# Mutations of a minibinder against a Gemmatimonadaceae TNase-like protein

The target was the TNase-like domain-containing protein from a Gemmatimonadaceae bacterium.

Target sequence: MPYAKFPPPEWYWRFPVREYVRALDGDTFRVLIDQGDSDYSMVTVRLEGIDCYELGDPNGKGIEAAAFADYRMLAARSITIETTDARERYTFGRYRGLVFCDGKNLADLLRAAGYEKPGDSA

Starting binder sequence: MSKIEEEIVEEYIDLDDIILKKALEILKSLENPSDGIIKAALYYIFRMEKRLGKYEIPEKNKKKYEKLEKLASEIREEIDKILERRKQ

Predicted complex (target, then binder):
Amino acid sequence: MPYAKFPPPEWYWRFPVREYVRALDGDTFRVLIDQGDSDYSMVTVRLEGIDCYELGDPNGKGIEAAAFADYRMLAARSITIETTDARERYTFGRYRGLVFCDGKNLADLLRAAGYEKPGDSA
Amino acid sequence: MSKIEEEIVEEYIDLDDIILKKALEILKSLENPSDGIIKAALYYIFRMEKRLGKYEIPEKNKKKYEKLEKLASEIREEIDKILERRKQ
Repeated sequence: MPYAKFPPPEWYWRFPVREYVRALDGDTFRVLIDQGDSDYSMVTVRLEGIDCYELGDPNGKGIEAAAFADYRMLAARSITIETTDARERYTFGRYRGLVFCDGKNLADLLRAAGYEKPGDSA
Repeated sequence: MSKIEEEIVEEYIDLDDIILKKALEILKSLENPSDGIIKAALYYIFRMEKRLGKYEIPEKNKKKYEKLEKLASEIREEIDKILERRKQ
């Protein structure tokens, strides 16, 4: 069964973030999630539906995007992750999904701030 | 310090190294860097110093942390040069 045992298209899992570590760039983050029973996993989460400027952007937009995202994640009182994709492709400690900072979709915040790369998201 | 806190400190050090190196490269490569990239670089230095001031640096990471402090100094010097150019 390649697609989770839950009914589609709501194949998702919601993880509370126990500790936010930092942004690797504007759309990729290191977080510690609580897997229960006093076990924690340090995982990478890539935002679904957005492609931010890369850290190598020659005008610094990638560094700015990463700083923006890092600030929003650190300021949040609650962070949750919702994976909306087949989880088996991300079993090596890497997830793709939505990230909510105090209920606000982080991808939407990054897009509104102008940190989505032009042309590649279309 | 707990095992989790030690992992967090190590992760901060490794990730800060990537970000600060890239920030320095960009600041040196631009004739007139924007306020945005300057503020972002300073933000990362501040966050590094604030976060790691909260935790004791494990012995195994002390040399890496010293390299980060040097890198932060280089970034501040580059920003000072940029700001001086703007005054002239």

All structures and binding effects described here were computed, and none was measured.

## I37L

The predicted effect of I37L on binding, judged against the starting binder, was an improvement. In the binder's second helix, leucine kept isoleucine's contacts, resting against target G60 and I63 with a backbone hydrogen bond to E64. Elsewhere, binder A23 met target I63 and binder I4 met target L32. Moving the side-chain branch away from the backbone may have suited both the helix and this shallow surface. The candidate became the parent sequence.

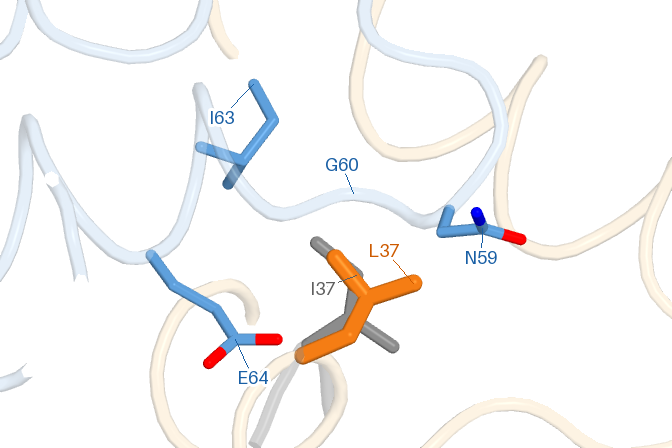
I37L is shown with target N59, G60, I63 and E64, with the old side chain gray, the new one orange and target residues blue. The close-ups each come from a single predicted structure, whose polar contacts are dashed; a bond that most other predictions lack is treated as absent in the text.

## I4T

No effect on affinity was expected from I4T. Near the start of the binder's first helix, isoleucine had lain against target L32 and Y40, whereas the smaller, polar threonine found no lasting partner. That hydrophobic contact appeared to be peripheral, and the parent sequence was retained.

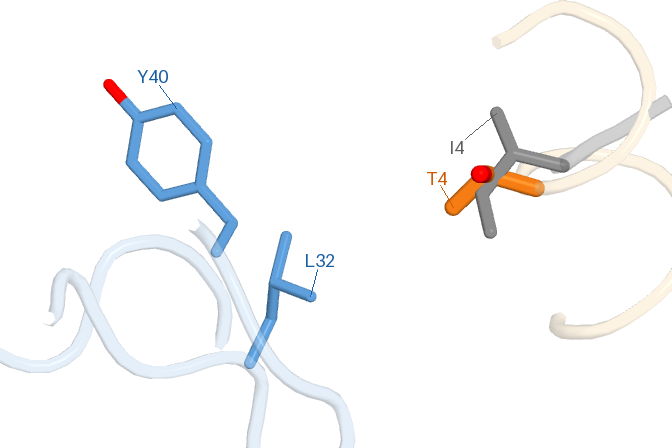
I4T is shown with target L32 and Y40.

## A40R

The modelled outcome of A40R for engagement of the target was a large loss. Alanine, in the binder's second helix, had nestled against target I63 and E64. With arginine, no reliable bound arrangement emerged. Although arginine can pair with glutamate, there was probably too little room for it here. The mutation was discarded.

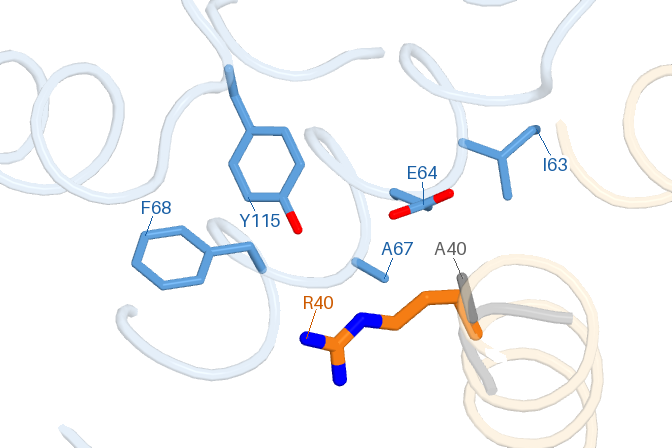
A40R is shown with target I63, E64, A67, F68 and Y115.

## R51H

The R51H variant, modelled with the target, was seemingly no different as a binder. Arginine, further along the second helix, had stood near the like charge of target R22; histidine only grazed target L74. Binder R47, however, now approached R22, so one repulsion may have replaced another. The parent sequence stood.

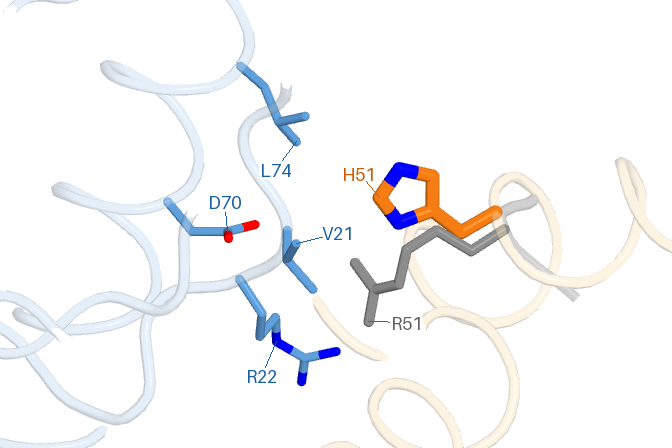
R51H is shown with target V21, R22, D70 and L74.

## S34T

With S34T, the binder was predicted to grip the target about as well as before. Serine, in the loop between the first two helices, had hydrogen-bonded to target E64, and threonine did likewise. Both carry a hydroxyl, and the added methyl group brought no evident benefit. Serine was kept.

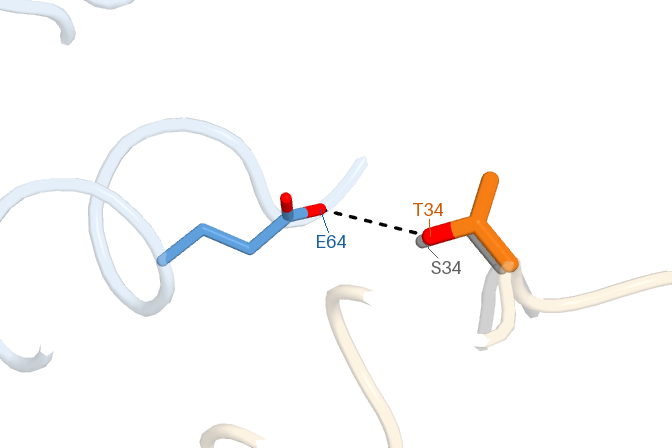
S34T is shown with target E64.

## L37R

With L37R in place, computed binding was much weaker than for the parent sequence. Arginine kept the backbone hydrogen bond to target E64, added a salt bridge to that residue, and both touched N59 and hydrogen-bonded to its backbone. It stayed against G60 but gave up leucine's contact with I63. The new polar bonds apparently could not repay the lost nonpolar packing and the cost of drawing a charge out of water. Leucine remained.

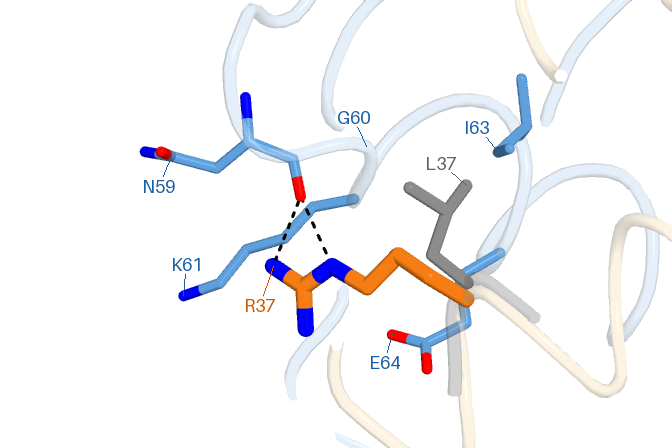
L37R is shown with target N59, G60, K61, I63 and E64.

## I4V

The computed effect of I4V on binding, relative to the parent sequence, was neutral. Valine, nonpolar but a carbon shorter, did not sustain isoleucine's contacts with target L32 and Y40. Its agreement with threonine suggested that those contacts contributed little. The mutation was not adopted.

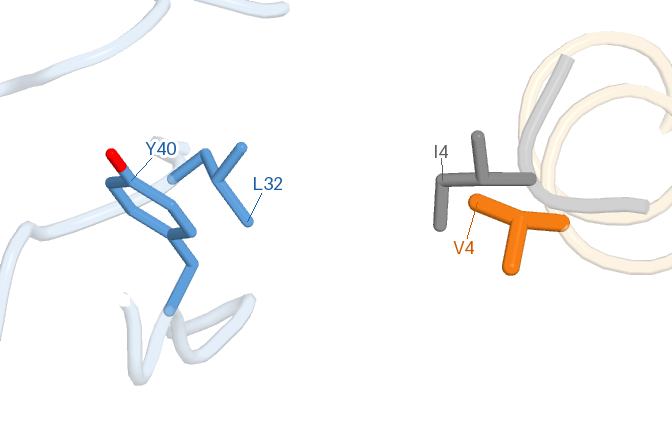
I4V is shown with target L32 and Y40.

## L37Y

The expected effect of L37Y on affinity was detrimental. Tyrosine lay against target G60, I63 and E64, but the backbone hydrogen bond to E64 disappeared, as did the contacts of binder K22 with target G56 and binder A23 with target I63. The rigid ring may have been too bulky to seat as leucine had. The parent sequence was unchanged.

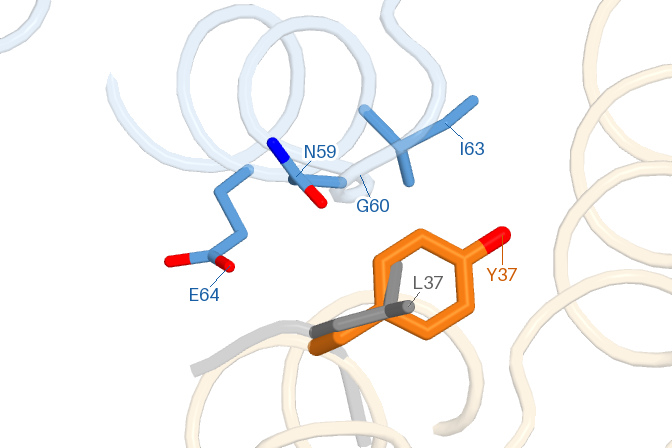
L37Y is shown with target N59, G60, I63 and E64.

## G36Y

For engagement of the target, G36Y produced no predicted change. Glycine, early in the binder's second helix, had scarcely reached target E64, while tyrosine leaned against it. The position evidently had room for a ring, but covering a charged side chain seemed to offer little. Glycine stayed.

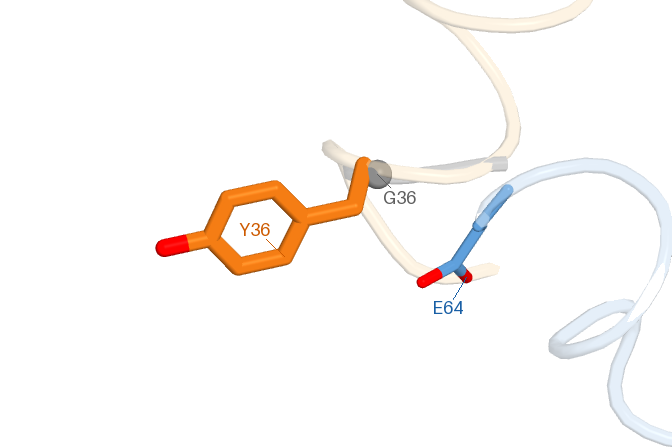
G36Y is shown with target E64.

## A40F

Modelled in complex with the target, the A40F variant was seemingly a far weaker binder. Alanine's close fit against target I63 and E64 gave way to a complex that could not be placed with confidence. Since a nonpolar ring fared as badly as a charged chain, size was the likely constraint at this position. The candidate was set aside.

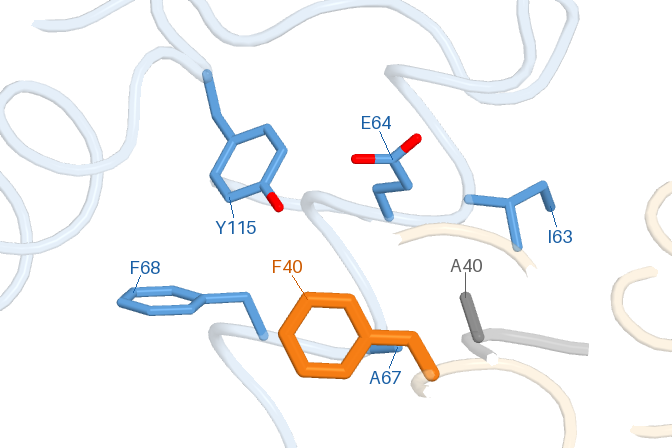
A40F is shown with target I63, E64, A67, F68 and Y115.

## L37M

With L37M, the binder's modelled grip on the target was about the same. Methionine reproduced leucine's packing on target G60 and I63 and its backbone hydrogen bond to E64. The contacts of binder I4 and A23 that had accompanied I37L lapsed without apparent cost. Leucine and methionine are both nonpolar, similar in size and unbranched next to the backbone, which may have been what this site favored. Leucine was carried forward.

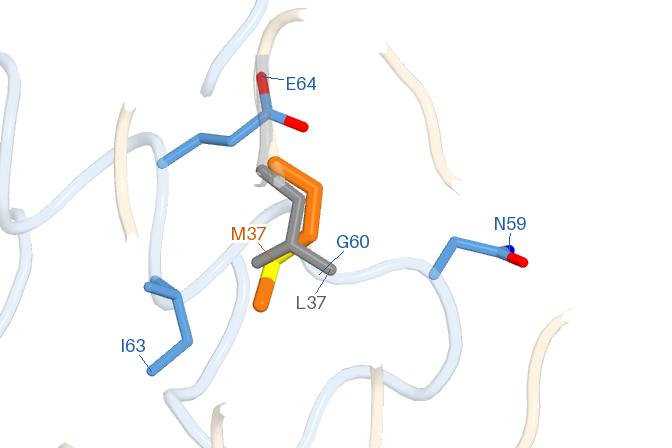
L37M is shown with target N59, G60, I63 and E64.

## R51I

With R51I in place, predicted binding roughly matched that of the parent sequence. Isoleucine removed the positive charge near target R22 but formed no persistent contact of its own, while binder R47 paired with target D70. As with histidine, replacing this arginine brought no net gain, and it was retained.

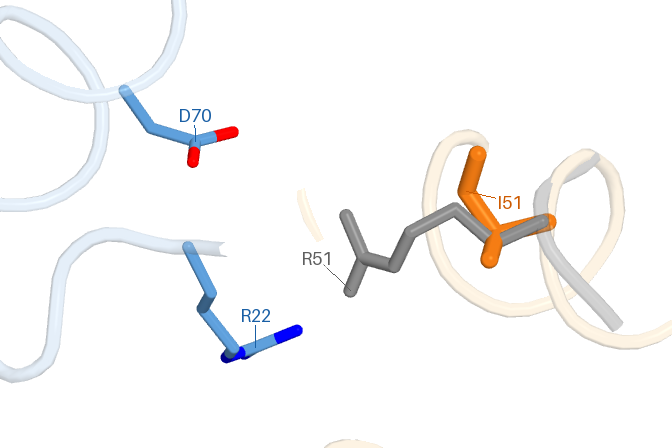
R51I is shown with target R22 and D70.

## L15D

Judged against the parent sequence, L15D was predicted to improve binding. In the binder's first helix, leucine had rested on target R22 and L24. Aspartate let go of L24 but stayed against R22 and formed a salt bridge with it. Binder E11 also paired with R22, while binder D16 ceased to, and binder R47 bridged to target D70.

A carboxylate plausibly suited this strand arginine better than a hydrocarbon did. The R47 bridge was a less convincing explanation, having also appeared in candidates predicted to be unchanged or weaker. This candidate, carrying I37L and L15D, became the parent sequence.

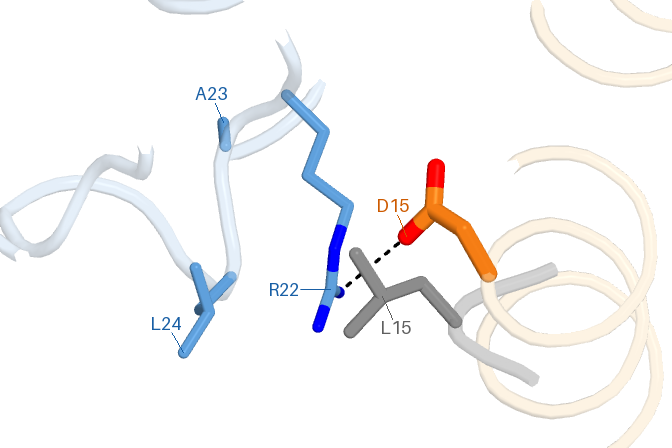
L15D is shown with target R22, A23 and L24.

## Y12V

Y12V was expected to leave affinity unaltered. In the new parent sequence, this first-helix tyrosine only brushed target V21, and valine did the same, while binder I8 came to rest against V21. The aromatic ring appeared dispensable, but removing it offered no advantage and the mutation was not kept.

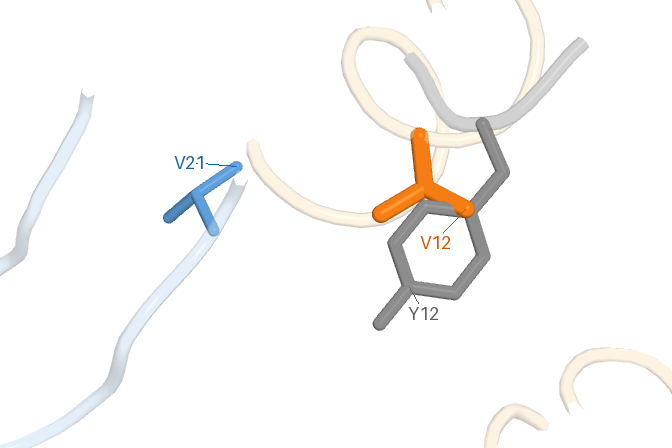
Y12V is shown with target V21.

## Y43V

The computed outcome of Y43V for engagement of the target was a severe loss. From the binder's second helix, tyrosine had spread over target A67, D70 and Y71, hydrogen-bonding to D70 and to the backbone of Y71. Valine hardly reached even A67. New hydrogen bonds from binder Y44 to target D70 and binder Y12 to target E19 did not compensate. Tyrosine probably served as an anchor, though the shares of its ring and hydroxyl could not be separated. It was retained.

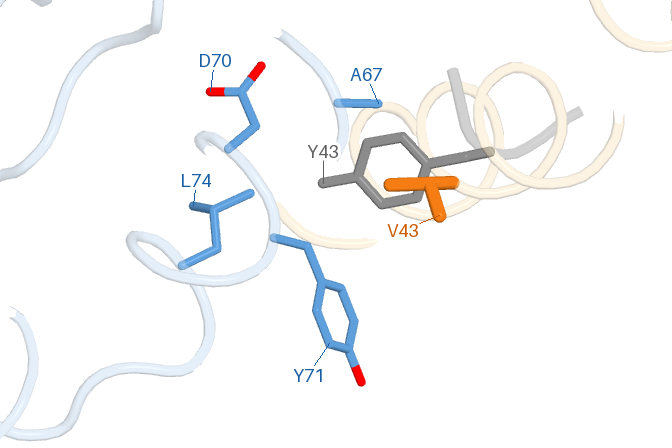
Y43V is shown with target A67, D70, Y71 and L74.

## K22F

In the modelled complex, the K22F variant seemed to bind much as the parent sequence did. Lysine, in the first helix, had lain across target L55 and I63; phenylalanine kept both and added G56, while binder A23 lost touch with I63. Lysine's hydrocarbon stem may already have supplied the nonpolar surface this patch could use. The mutation was dropped.

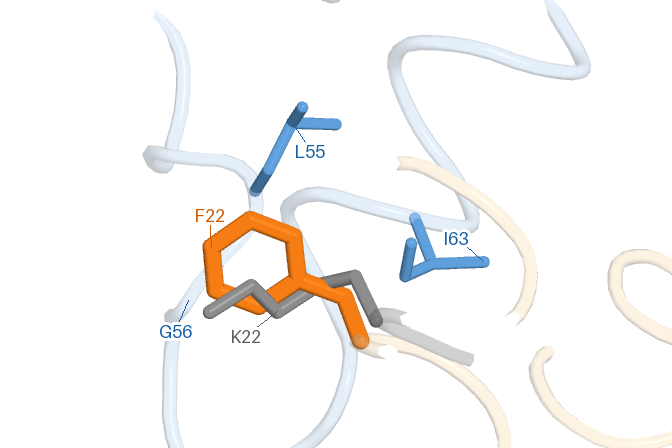
K22F is shown with target L55, G56 and I63.

## R51N

With R51N, the binder was predicted to hold the target less well. Arginine had by now only skimmed target V21, and asparagine had no stable partner. Elsewhere, binder E11 lost its bridge to target R22, and binder I19 and Y44 left target L55 and I63, respectively, although binder D15 and D16 gained bridges to target R30 and R22. The contacts at position 51 did not explain the loss, and histidine and isoleucine had been tolerated in the earlier parent sequence. Arginine was kept.

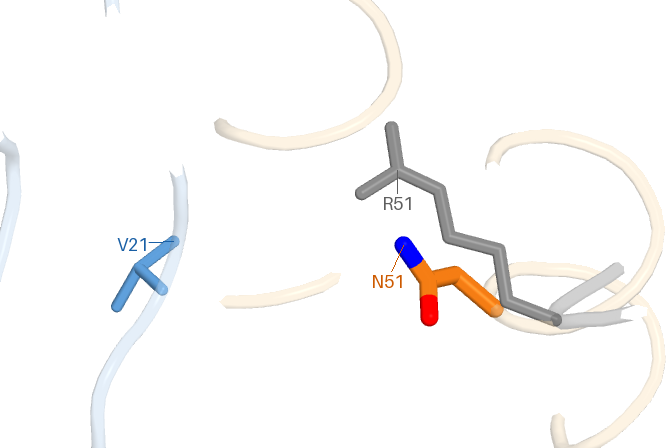
R51N is shown with target V21.

## Y44L

With Y44L in place, computed binding was about equal to that of the parent sequence. This second-helix tyrosine had covered target I63, A66 and A67 and hydrogen-bonded to the backbones of both alanines. Leucine touched only A67. The contacts did not account for such tolerance, which showed that a well-connected residue need not be essential. The parent sequence stood.

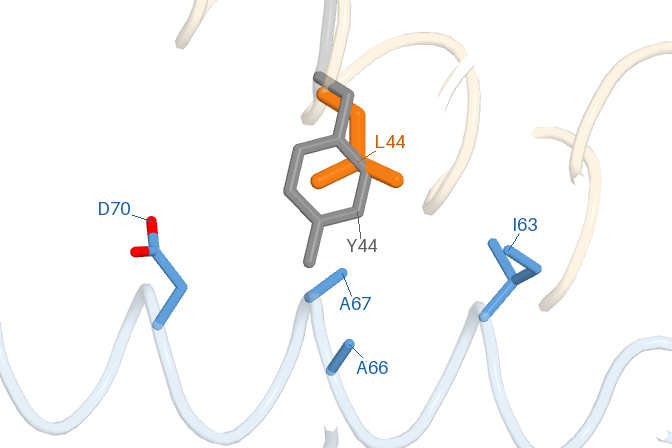
Y44L is shown with target I63, A66, A67 and D70.

## The resulting binder

The best design combined I37L and L15D. It was predicted to bind far better than the starting sequence, through a confidently modelled interface.

Final binder sequence: MSKIEEEIVEEYIDDDDIILKKALEILKSLENPSDGLIKAALYYIFRMEKRLGKYEIPEKNKKKYEKLEKLASEIREEIDKILERRKQ

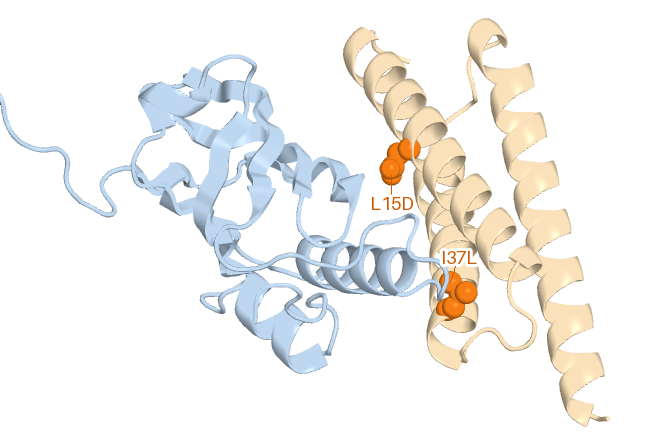
The whole final complex is shown with the target pale blue, the binder pale orange and the side chains changed by I37L and L15D as orange spheres.

## What the predictions favored

The predictions favored a close fit between the binder's second helix and the target's helical surface around I63, E64, A67, D70 and Y71. Binder position 37 was best served by leucine or methionine against target G60 and I63. Position 40 called for a small side chain such as alanine, and position 43 for the reach and hydrogen bonding of tyrosine. On the first helix, aspartate was preferred to leucine at position 15, where it joined binder E11 in pairing with target R22.

Binder positions 4, 12, 22, 34, 36 and 44 accepted the replacements tried without predicted gain, although the hydroxyl at 34 was never removed. The choices to avoid were bulk at 40, arginine or tyrosine at 37, shortening Y43 to valine and, for less clear reasons, asparagine at 51. Across these candidates, the fit and chemistry of a few side chains were a better guide to predicted binding than the simple addition of contacts.